# Covering a dehydratase domain with a minibinder

The surface in question combines a helix with both greasy and acidic side chains, an exposed strand and a proline-rich loop. It belongs to a polyketide synthase dehydratase domain-containing protein from Xanthomonadaceae. Every structure and binding outcome here is a computer prediction, and none is a measurement.

Target sequence: MTDFTIPADHPCLPGHFPGQPIVPGVVVLDRVLAAIEARYGALGALRMPQVKFLQPLLPEQTARIELQPAADAPDAPPRWRFRVLRDDILIASGEVHPECRASAEAPAG

Starting minibinder, 67 residues: MTLKEALKKYSKGGVFEVPVGKDTSLYLSLDKNDNLIVRRVRKGKPIKFVRIGKLKYVPPNQLFYLQ

Here is the predicted structure of the unmutated complex.
């Protein structure tokens, strides 16, 4: 499982928002994609058909990323459902669909 | 204010930057169908990252840095 914490001095926080620092939703999504890349390798273009943000994530709160791989058939491209939780409270969820382009350009030796 | 309206108002040249590290930023823009495009650029190396479709339960100003 992948955990992350956005420190209070993180560069995404200035101006978001004065007196109300909240981790930007796109930063949460970036950490989800980083977790997928860490486990499954470099990914090309991706698609998130639907993303839900249920609760804000504040600086210094530790979030946990759960990934659930799925495939429609044994030879279908993998998809992932993700959930981002803080203290077992769901803060974000959605799906990631890869576009399988990167390996056409992969080095062959 | 919608996400589309916010990005049109606050982006520069159609692109909005969210810094996420010393050498890394996310660049936000809209495609022709108003889907959110987020690209991660690390050490000057851009990668096309993700097209985000339907966003639920979020005010637009929680997605990115507003000035």
């Amino acid at each position: 499982m992948t955990d992350f914490t956005i420190p209070a001095d993180h560069p995404c926080l200035p101006g978001h928002f004065p007196g109300q620092p909240i981790v930007p939703g796109v930063v949460v999504l970036d950490r989800v994609l980083a977790a997928i890349e860490a486990r499954y390798g470099a990914l090309g273009a991706l698609r998130m058909p639907q993303v839900k943000f249920l609760q804000p994530l504040l600086p210094e709160q530790t979030a946990r990323i759960e990934l659930q791989p799925a495939a429609d058939a044994p030879d279908a491209p993998p998809r992932w459902r993700f959930r981002v939780l803080r203290d077992d409270i769901l803060i974000a969820s959605g799906e990631v669909h890869p576009e399988c382009r990167a390996s056409a350009e992969a080095p062959a030796g | 204010m919608t996400l589309k309206e916010a990005l049109k108002k606050y982006s520069k040249g159609g692109v909005f930057e969210v810094p996420v590290g010393k050498d890394t930023s996310l660049y936000l823009s809209l495609d022709k169908n108003d889907n959110l495009i987020v690209r991660r650029v690390r050490k000057g190396k851009p990668i096309k990252f993700v097209r985000i479709g339907k966003l639920k339960y979020v005010p637009p100003n929680q997605l990115f840095y507003l000035q």

Initially, the binder's first strand lies against target H10 to C12, and its second and third meet the helix around target V26 and D30. Its fourth strand and the following loop run along target L46 to F53. Each mutant is built from, and compared with, the best design so far: the incumbent. Swap positions always refer to the binder.

## 1. Positions 51 and 63

Q: After swapping R to E at position 51 and L to Y at 63, is the binder predicted to bind more or less avidly?

A: Less avidly, it seems. Binder R51 hydrogen-bonds through its backbone to target L46 and M48 and leans on target R47. Glutamate might seem a better neighbour for that arginine, but the binder docks differently and E51 finds no steady partner. Binder Y63 only grazes target F53. The incumbent stays.

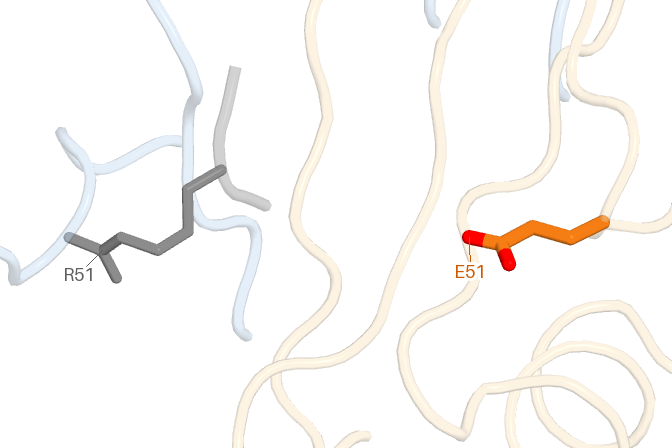
R to E at position 51, with the old binder laid onto the new pose, the old side chain gray and the new orange; target residues would be blue, but none is close enough. Dashes in these pictures mark polar contacts in a single prediction; the text counts only contacts that most of the models share.

## 2. Positions 20, 56 and 61

Q: Are V to F at position 20, K to R at 56 and N to I at 61 tolerated without loss of predicted affinity?

A: No, affinity is lost in the model. Binder F20 keeps target H10 and adds V27, D30 and R31, while binder R56 reproduces the lysine's contacts and I61 stays uninvolved. However, binder R40 now sits near the like-charged target R31, and binder R51 leaves target R47. The bulky ring may be unsettling its neighbours.

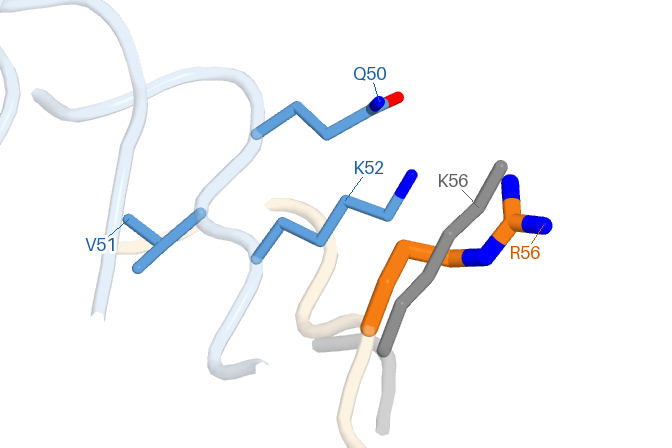
K to R at position 56, beside target Q50, V51 and K52.

## 3. Positions 18, 19, 56 and 63

Q: With V to P at position 18, P to R at 19, K to E at 56 and L to I at 63, is the predicted binder stronger or weaker?

A: Weaker, with no reliable docking arrangement. In the incumbent, binder V18 and P19 cover target C12 and P11, and binder K56 rests on target Q50 and K52. Proline lacks a backbone NH and could disrupt the first strand, though any of these swaps may contribute.

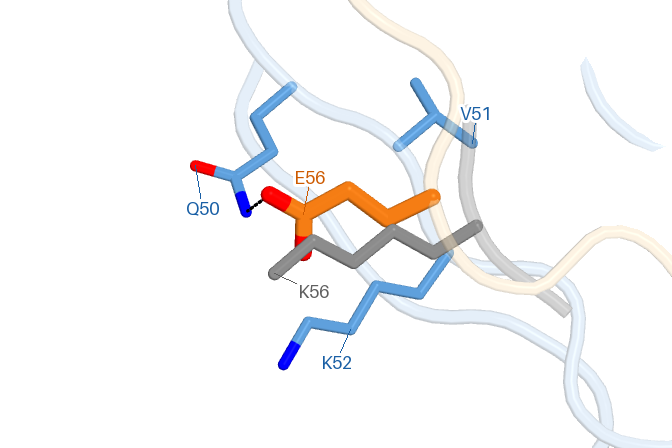
K to E at position 56, near target Q50, V51 and K52.

## 4. Positions 40, 48, 51 and 64

Q: True or false: R to N at position 40, K to L at 48, R to H at 51 and F to M at 64 would boost predicted affinity.

A: False; it falls steeply, and placement becomes uncertain. Asparagine cannot reproduce binder R40's salt bridge to target D30, and the swaps at 48 and 51 strip more positive charge from the strand facing the target. Lost charge pairing is a plausible cause.

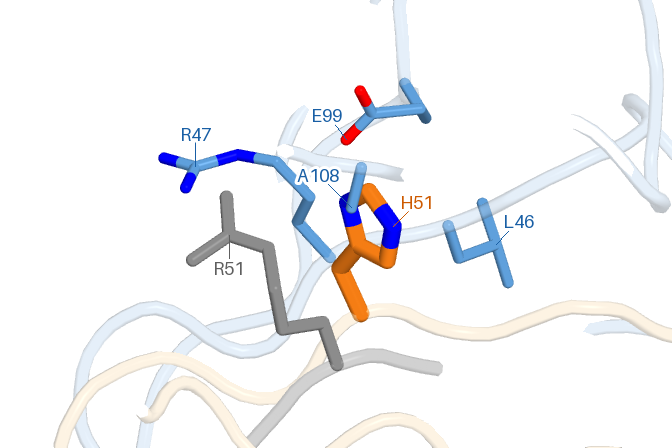
R to H at position 51, with target L46, R47, E99 and A108.

## 5. Positions 26, 36 and 66

Q: After L to Q at position 26, L to Q at 36 and L to A at 66, is modelled binding more or less avid?

A: Far less avid, it seems, with no trustworthy pose. Binder L26 normally nestles against target V26, V27 and D30, whereas the other leucines only brush the target. Polar glutamine probably suits those valines poorly, and losing leucines could also loosen the binder's own core.

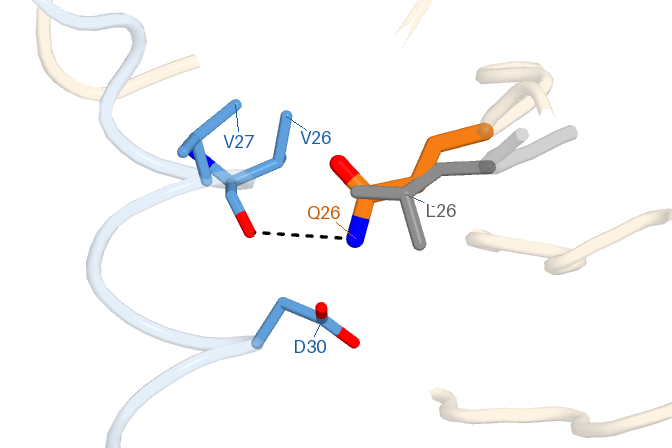
L to Q at position 26, facing target V26, V27 and D30.

## 6. Positions 19, 50, 52 and 57

Q: Does predicted affinity survive P to A at position 19, V to L at 50, I to W at 52 and Y to M at 57?

A: Yes, about unchanged, though in a different pose. Binder position 52 trades target M48 for H10 and P11, while the other swapped residues have no steady contact. This says little about how they fit the original site, and the incumbent stays.

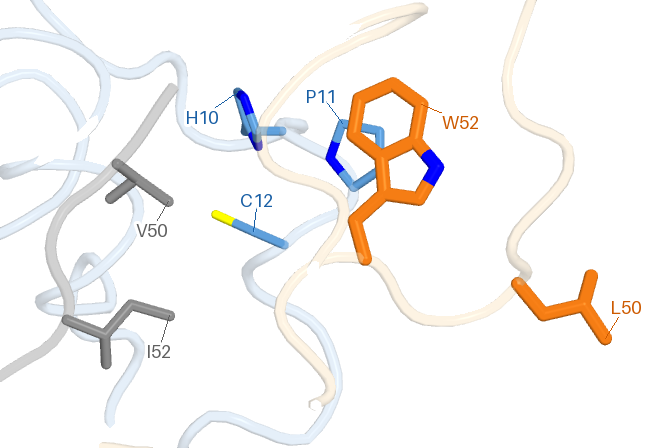
I to W at position 52 and V to L at 50, with target H10, P11 and C12 and the old binder laid onto the new pose.

## 7. Positions 28, 57 and 62

Q: Do L to H at position 28, Y to K at 57 and Q to K at 62 make a stronger or weaker predicted binder?

A: A weaker one. Binder H28 still meets target V26, but is a more polar cover for it. The lysines lose their predecessors' light touches on target F53 and I22, and binder K56 loses its backbone bond to target F53, suggesting a looser loop.

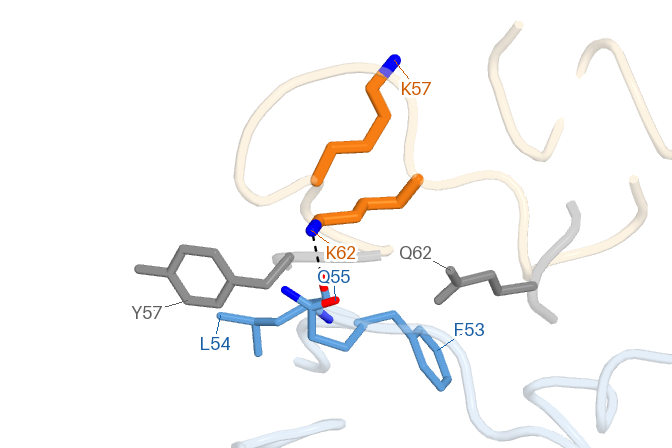
Q to K at position 62 and Y to K at 57, with target F53, L54 and Q55 and the old binder laid onto the new pose.

## 8. Positions 53, 65 and 66

Q: True or false: G to E at position 53, Y to W at 65 and L to P at 66 would raise computed affinity.

A: True, it goes up, and all these swaps carry forward. Binder E53 keeps glycine's backbone bond to target M48, adds a salt bridge to target R47 and rests against target P49. Binder W65 and P66 only skim the loop at target G15 to F17, so the glutamate is the likeliest contributor.

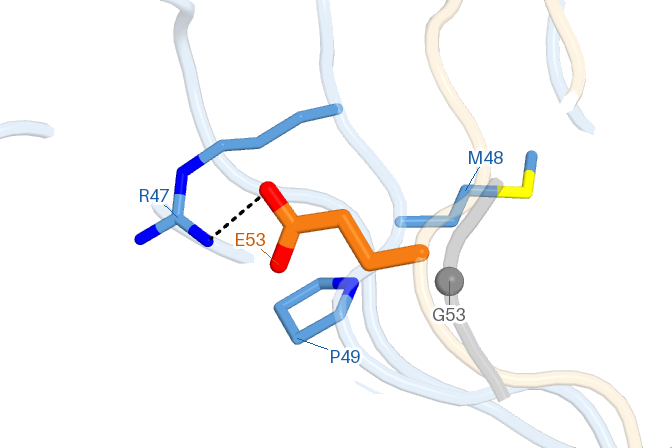
G to E at position 53, beside target R47, M48 and P49.

## 9. Positions 26 and 50

Q: After L to K at position 26 and V to D at 50, should we expect more or less avid binding?

A: Much less avid, and the model cannot settle on a pose. Binder L26 covers the helix valines, and binder V50 sits among target L33, L46, R47 and M48. Although target D30 and R47 offer opposite charges nearby, burying charged groups in these greasy patches probably costs too much.

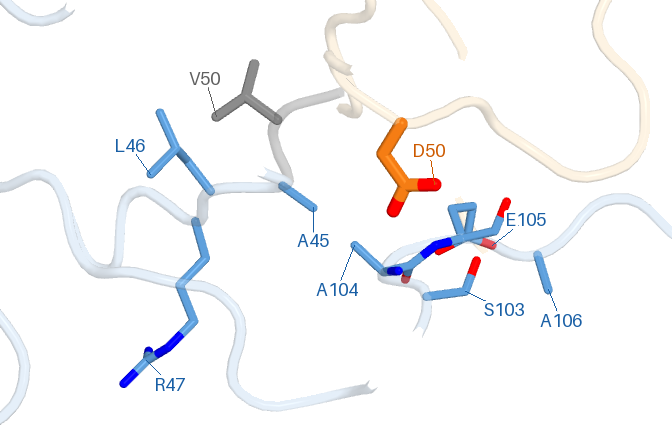
V to D at position 50, laid onto the earlier pose near target A45, L46 and R47.

## 10. Positions 26 and 31

Q: Are L to G at position 26 and D to G at 31 tolerated without a predicted loss?

A: No, computed affinity drops sharply and docking is uncertain. Glycine leaves no side chain to cover target V26 and V27. Binder D31 has no steady target contact to lose, but glycines at both sites could weaken the strand itself.

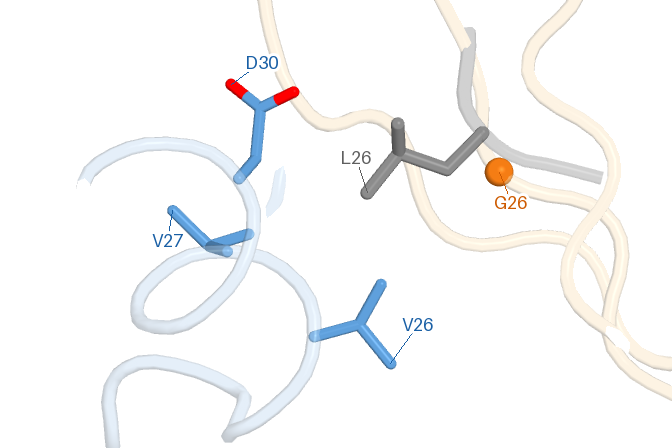
L to G at position 26, opposite target V26, V27 and D30.

## 11. Positions 20, 48 and 58

Q: With V to L at position 20, K to R at 48 and V to I at 58, is the mutant predicted to be stronger or weaker?

A: Stronger, and it becomes the incumbent. Binder K48 pairs with target E37; arginine's broader charged head spans both target D30 and E37 while its stem stays on L33, which may explain the gain. Binder L20 adds a backbone hydrogen bond to target H10, although I58 gives up the valine's bond to target F53.

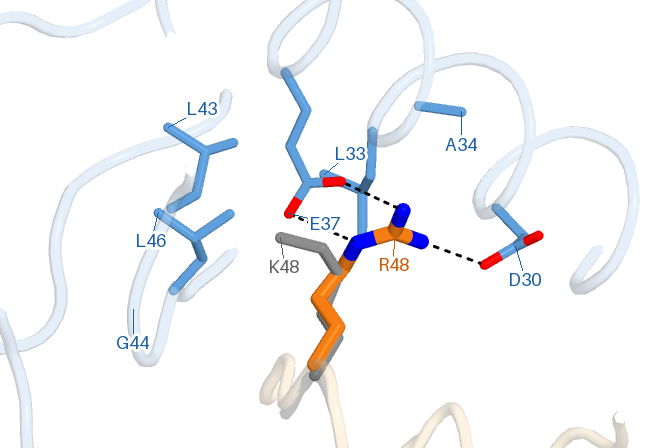
K to R at position 48, with target D30, L33, A34 and E37.

## 12. Positions 49 and 55

Q: True or false: F to R at position 49 and L to A at 55 would boost modelled affinity.

A: True, by a wide margin, and both are kept. Binder R49 retains the backbone bond to target L46 and exchanges packing on target A45 and A104 for a salt bridge with E99. Binder A55 lets go of target V51 and F53. The pose shifts, bringing binder R51 onto target E99 and binder I52 onto target L29. Charge pairing and reseating may both help.

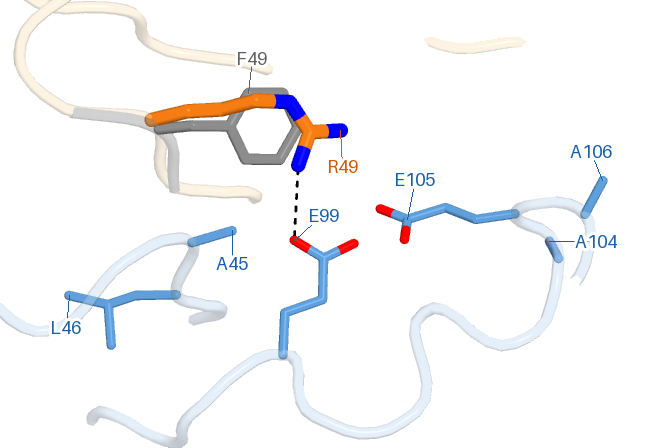
F to R at position 49, with target A45, L46, E99 and A104.

## 13. Positions 21, 54 and 65

Q: After G to S at position 21, K to G at 54 and W to P at 65, is predicted binding more or less avid?

A: Less avid, it seems. Binder W65 spreads over target P14, F17, I22 and P24 and hydrogen-bonds to I22's backbone; proline reaches only target H16 and P24. Binder S21 still grazes target P11, while G54 loses touch with target P49 and may slacken the loop. No single swap can be blamed.

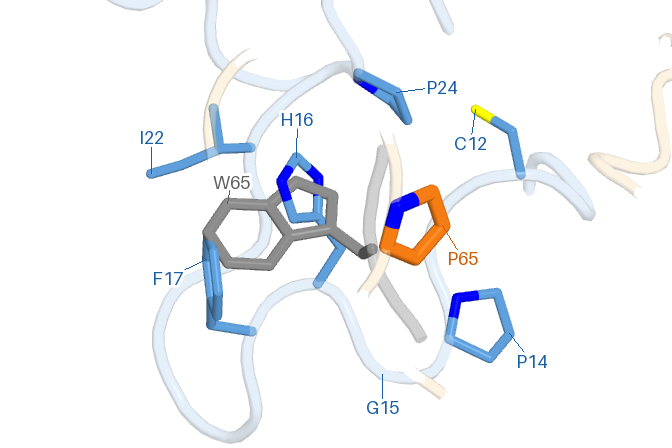
W to P at position 65, with target P14, H16, F17, I22 and P24.

## 14. Positions 20, 65 and 67

Q: Are L to V at position 20, W to Y at 65 and Q to N at 67 tolerated without loss of computed affinity?

A: Yes, with affinity about level. Binder V20 still holds target H10, and binder Y65 preserves much of tryptophan's packing and its bond to target I22. Binder N67 loses only glancing contacts. These look like conservative substitutions, and the incumbent stays.

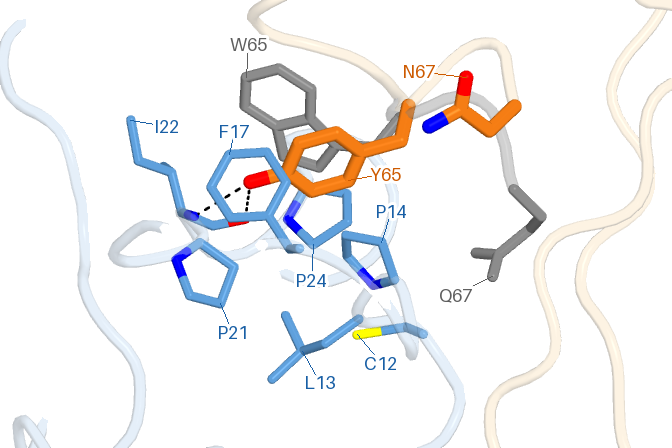
W to Y at position 65 and Q to N at 67, near target P14, P21, I22 and P24.

## 15. Positions 19, 26, 48 and 50

Q: Do P to G at position 19, L to K at 26, R to E at 48 and V to A at 50 give a stronger or weaker predicted binder?

A: A far weaker one, with no dependable pose. Binder E48 would face acidic target D30 and E37, K26 puts charge against the helix valines, and G19 and A50 offer less to target P11 and L33. Any of these could hurt.

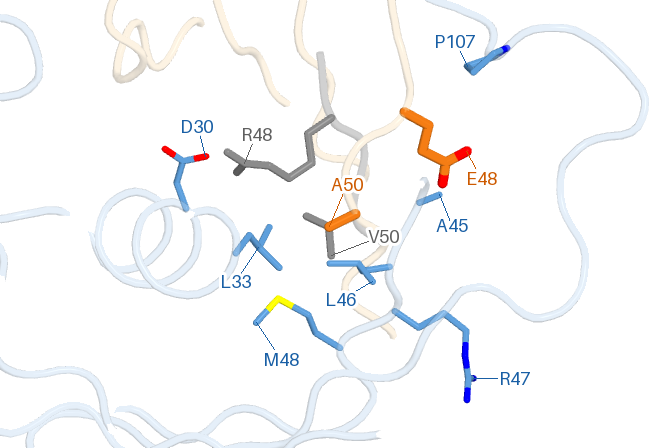
V to A at position 50 and R to E at 48, with target D30, L33, L46 and M48.

## 16. Positions 46, 61, 64 and 65

Q: True or false: P to V at position 46, N to Q at 61, F to M at 64 and W to P at 65 would lift predicted affinity.

A: True, it rises, and this mutant takes over. Binder P65 keeps only target P24, but neighbouring P66 now settles on target P14. Binder Q61 and M64 just brush the target, and V46 has no steady contact. The contacts do not clearly explain the gain. Since P65 also appears in mutant 13, its effect may depend on its companions.

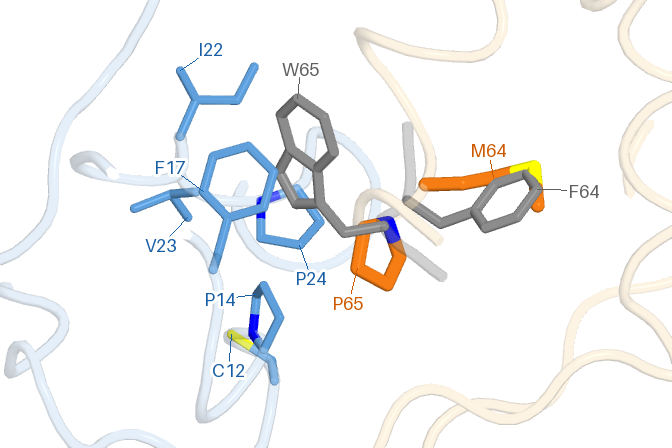
W to P at position 65 and F to M at 64, with target P14, F17, I22 and P24.

## 17. Positions 52, 65 and 66

Q: After I to Y at position 52, P to E at 65 and P to E at 66, is modelled binding more or less avid?

A: Far less avid, it seems. Binder Y52 still meets target L29 and M48, but binder V50 loses M48, perhaps crowded by the ring. Binder E65 lies on nonpolar target I22 and P24, and E66 abandons target P14 and F17. A charged, floppier tail probably suits this patch poorly.

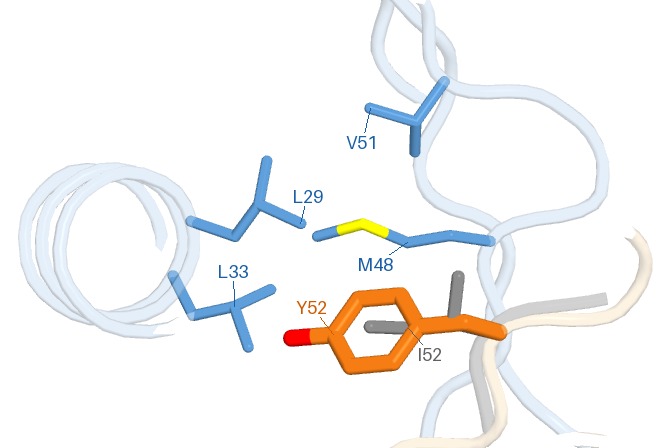
I to Y at position 52, with target L29, L33, M48 and V51.

## What this target wants

The best design is mutant 16, which also inherits swaps from mutants 8, 11 and 12. It has a confidently modelled interface and is predicted to bind far better than the start.

Final sequence: MTLKEALKKYSKGGVFEVPLGKDTSLYLSLDKNDNLIVRRVRKGKVIRRVRIEKAKYIPPQQLMPPQ

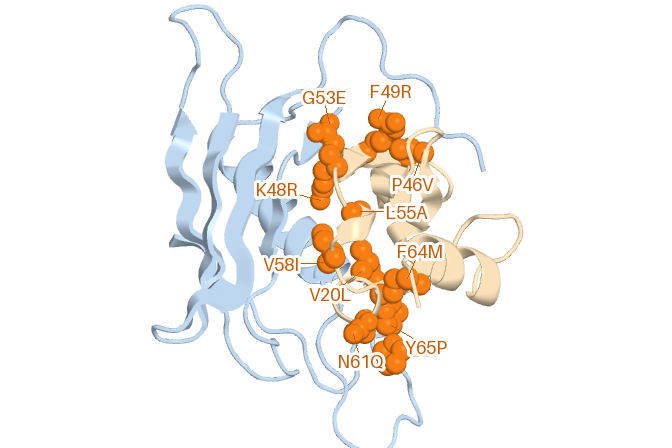
The final complex, with the target pale blue, the binder pale orange and side chains that differ from the start as orange spheres.

Because swaps come in groups, individual preferences are inferences. The predictions favor a binder strand that pairs its backbone with target L46 and M48, with aliphatic side chains at the centre: binder L26 and L28 on the helix valines, V50 on target L33 and L46, and I52 on target L29 and M48.

Around that centre they favor complementary charges: binder R40 and R48 for target D30 and E37, binder R49 and R51 for target E99, and binder E53 for target R47. At the edges, binder V18 and P19 cover target C12 and P11, binder I58, Q62 and L63 gather on target F53, and the tail's prolines lie on target P14, F17 and P24.

The predictions disfavor mutants that put polar residues or glycine at binder position 26, bury charge at 50, remove the positive charges facing the target's acids, or pair a ring at 52 with an acidic tail.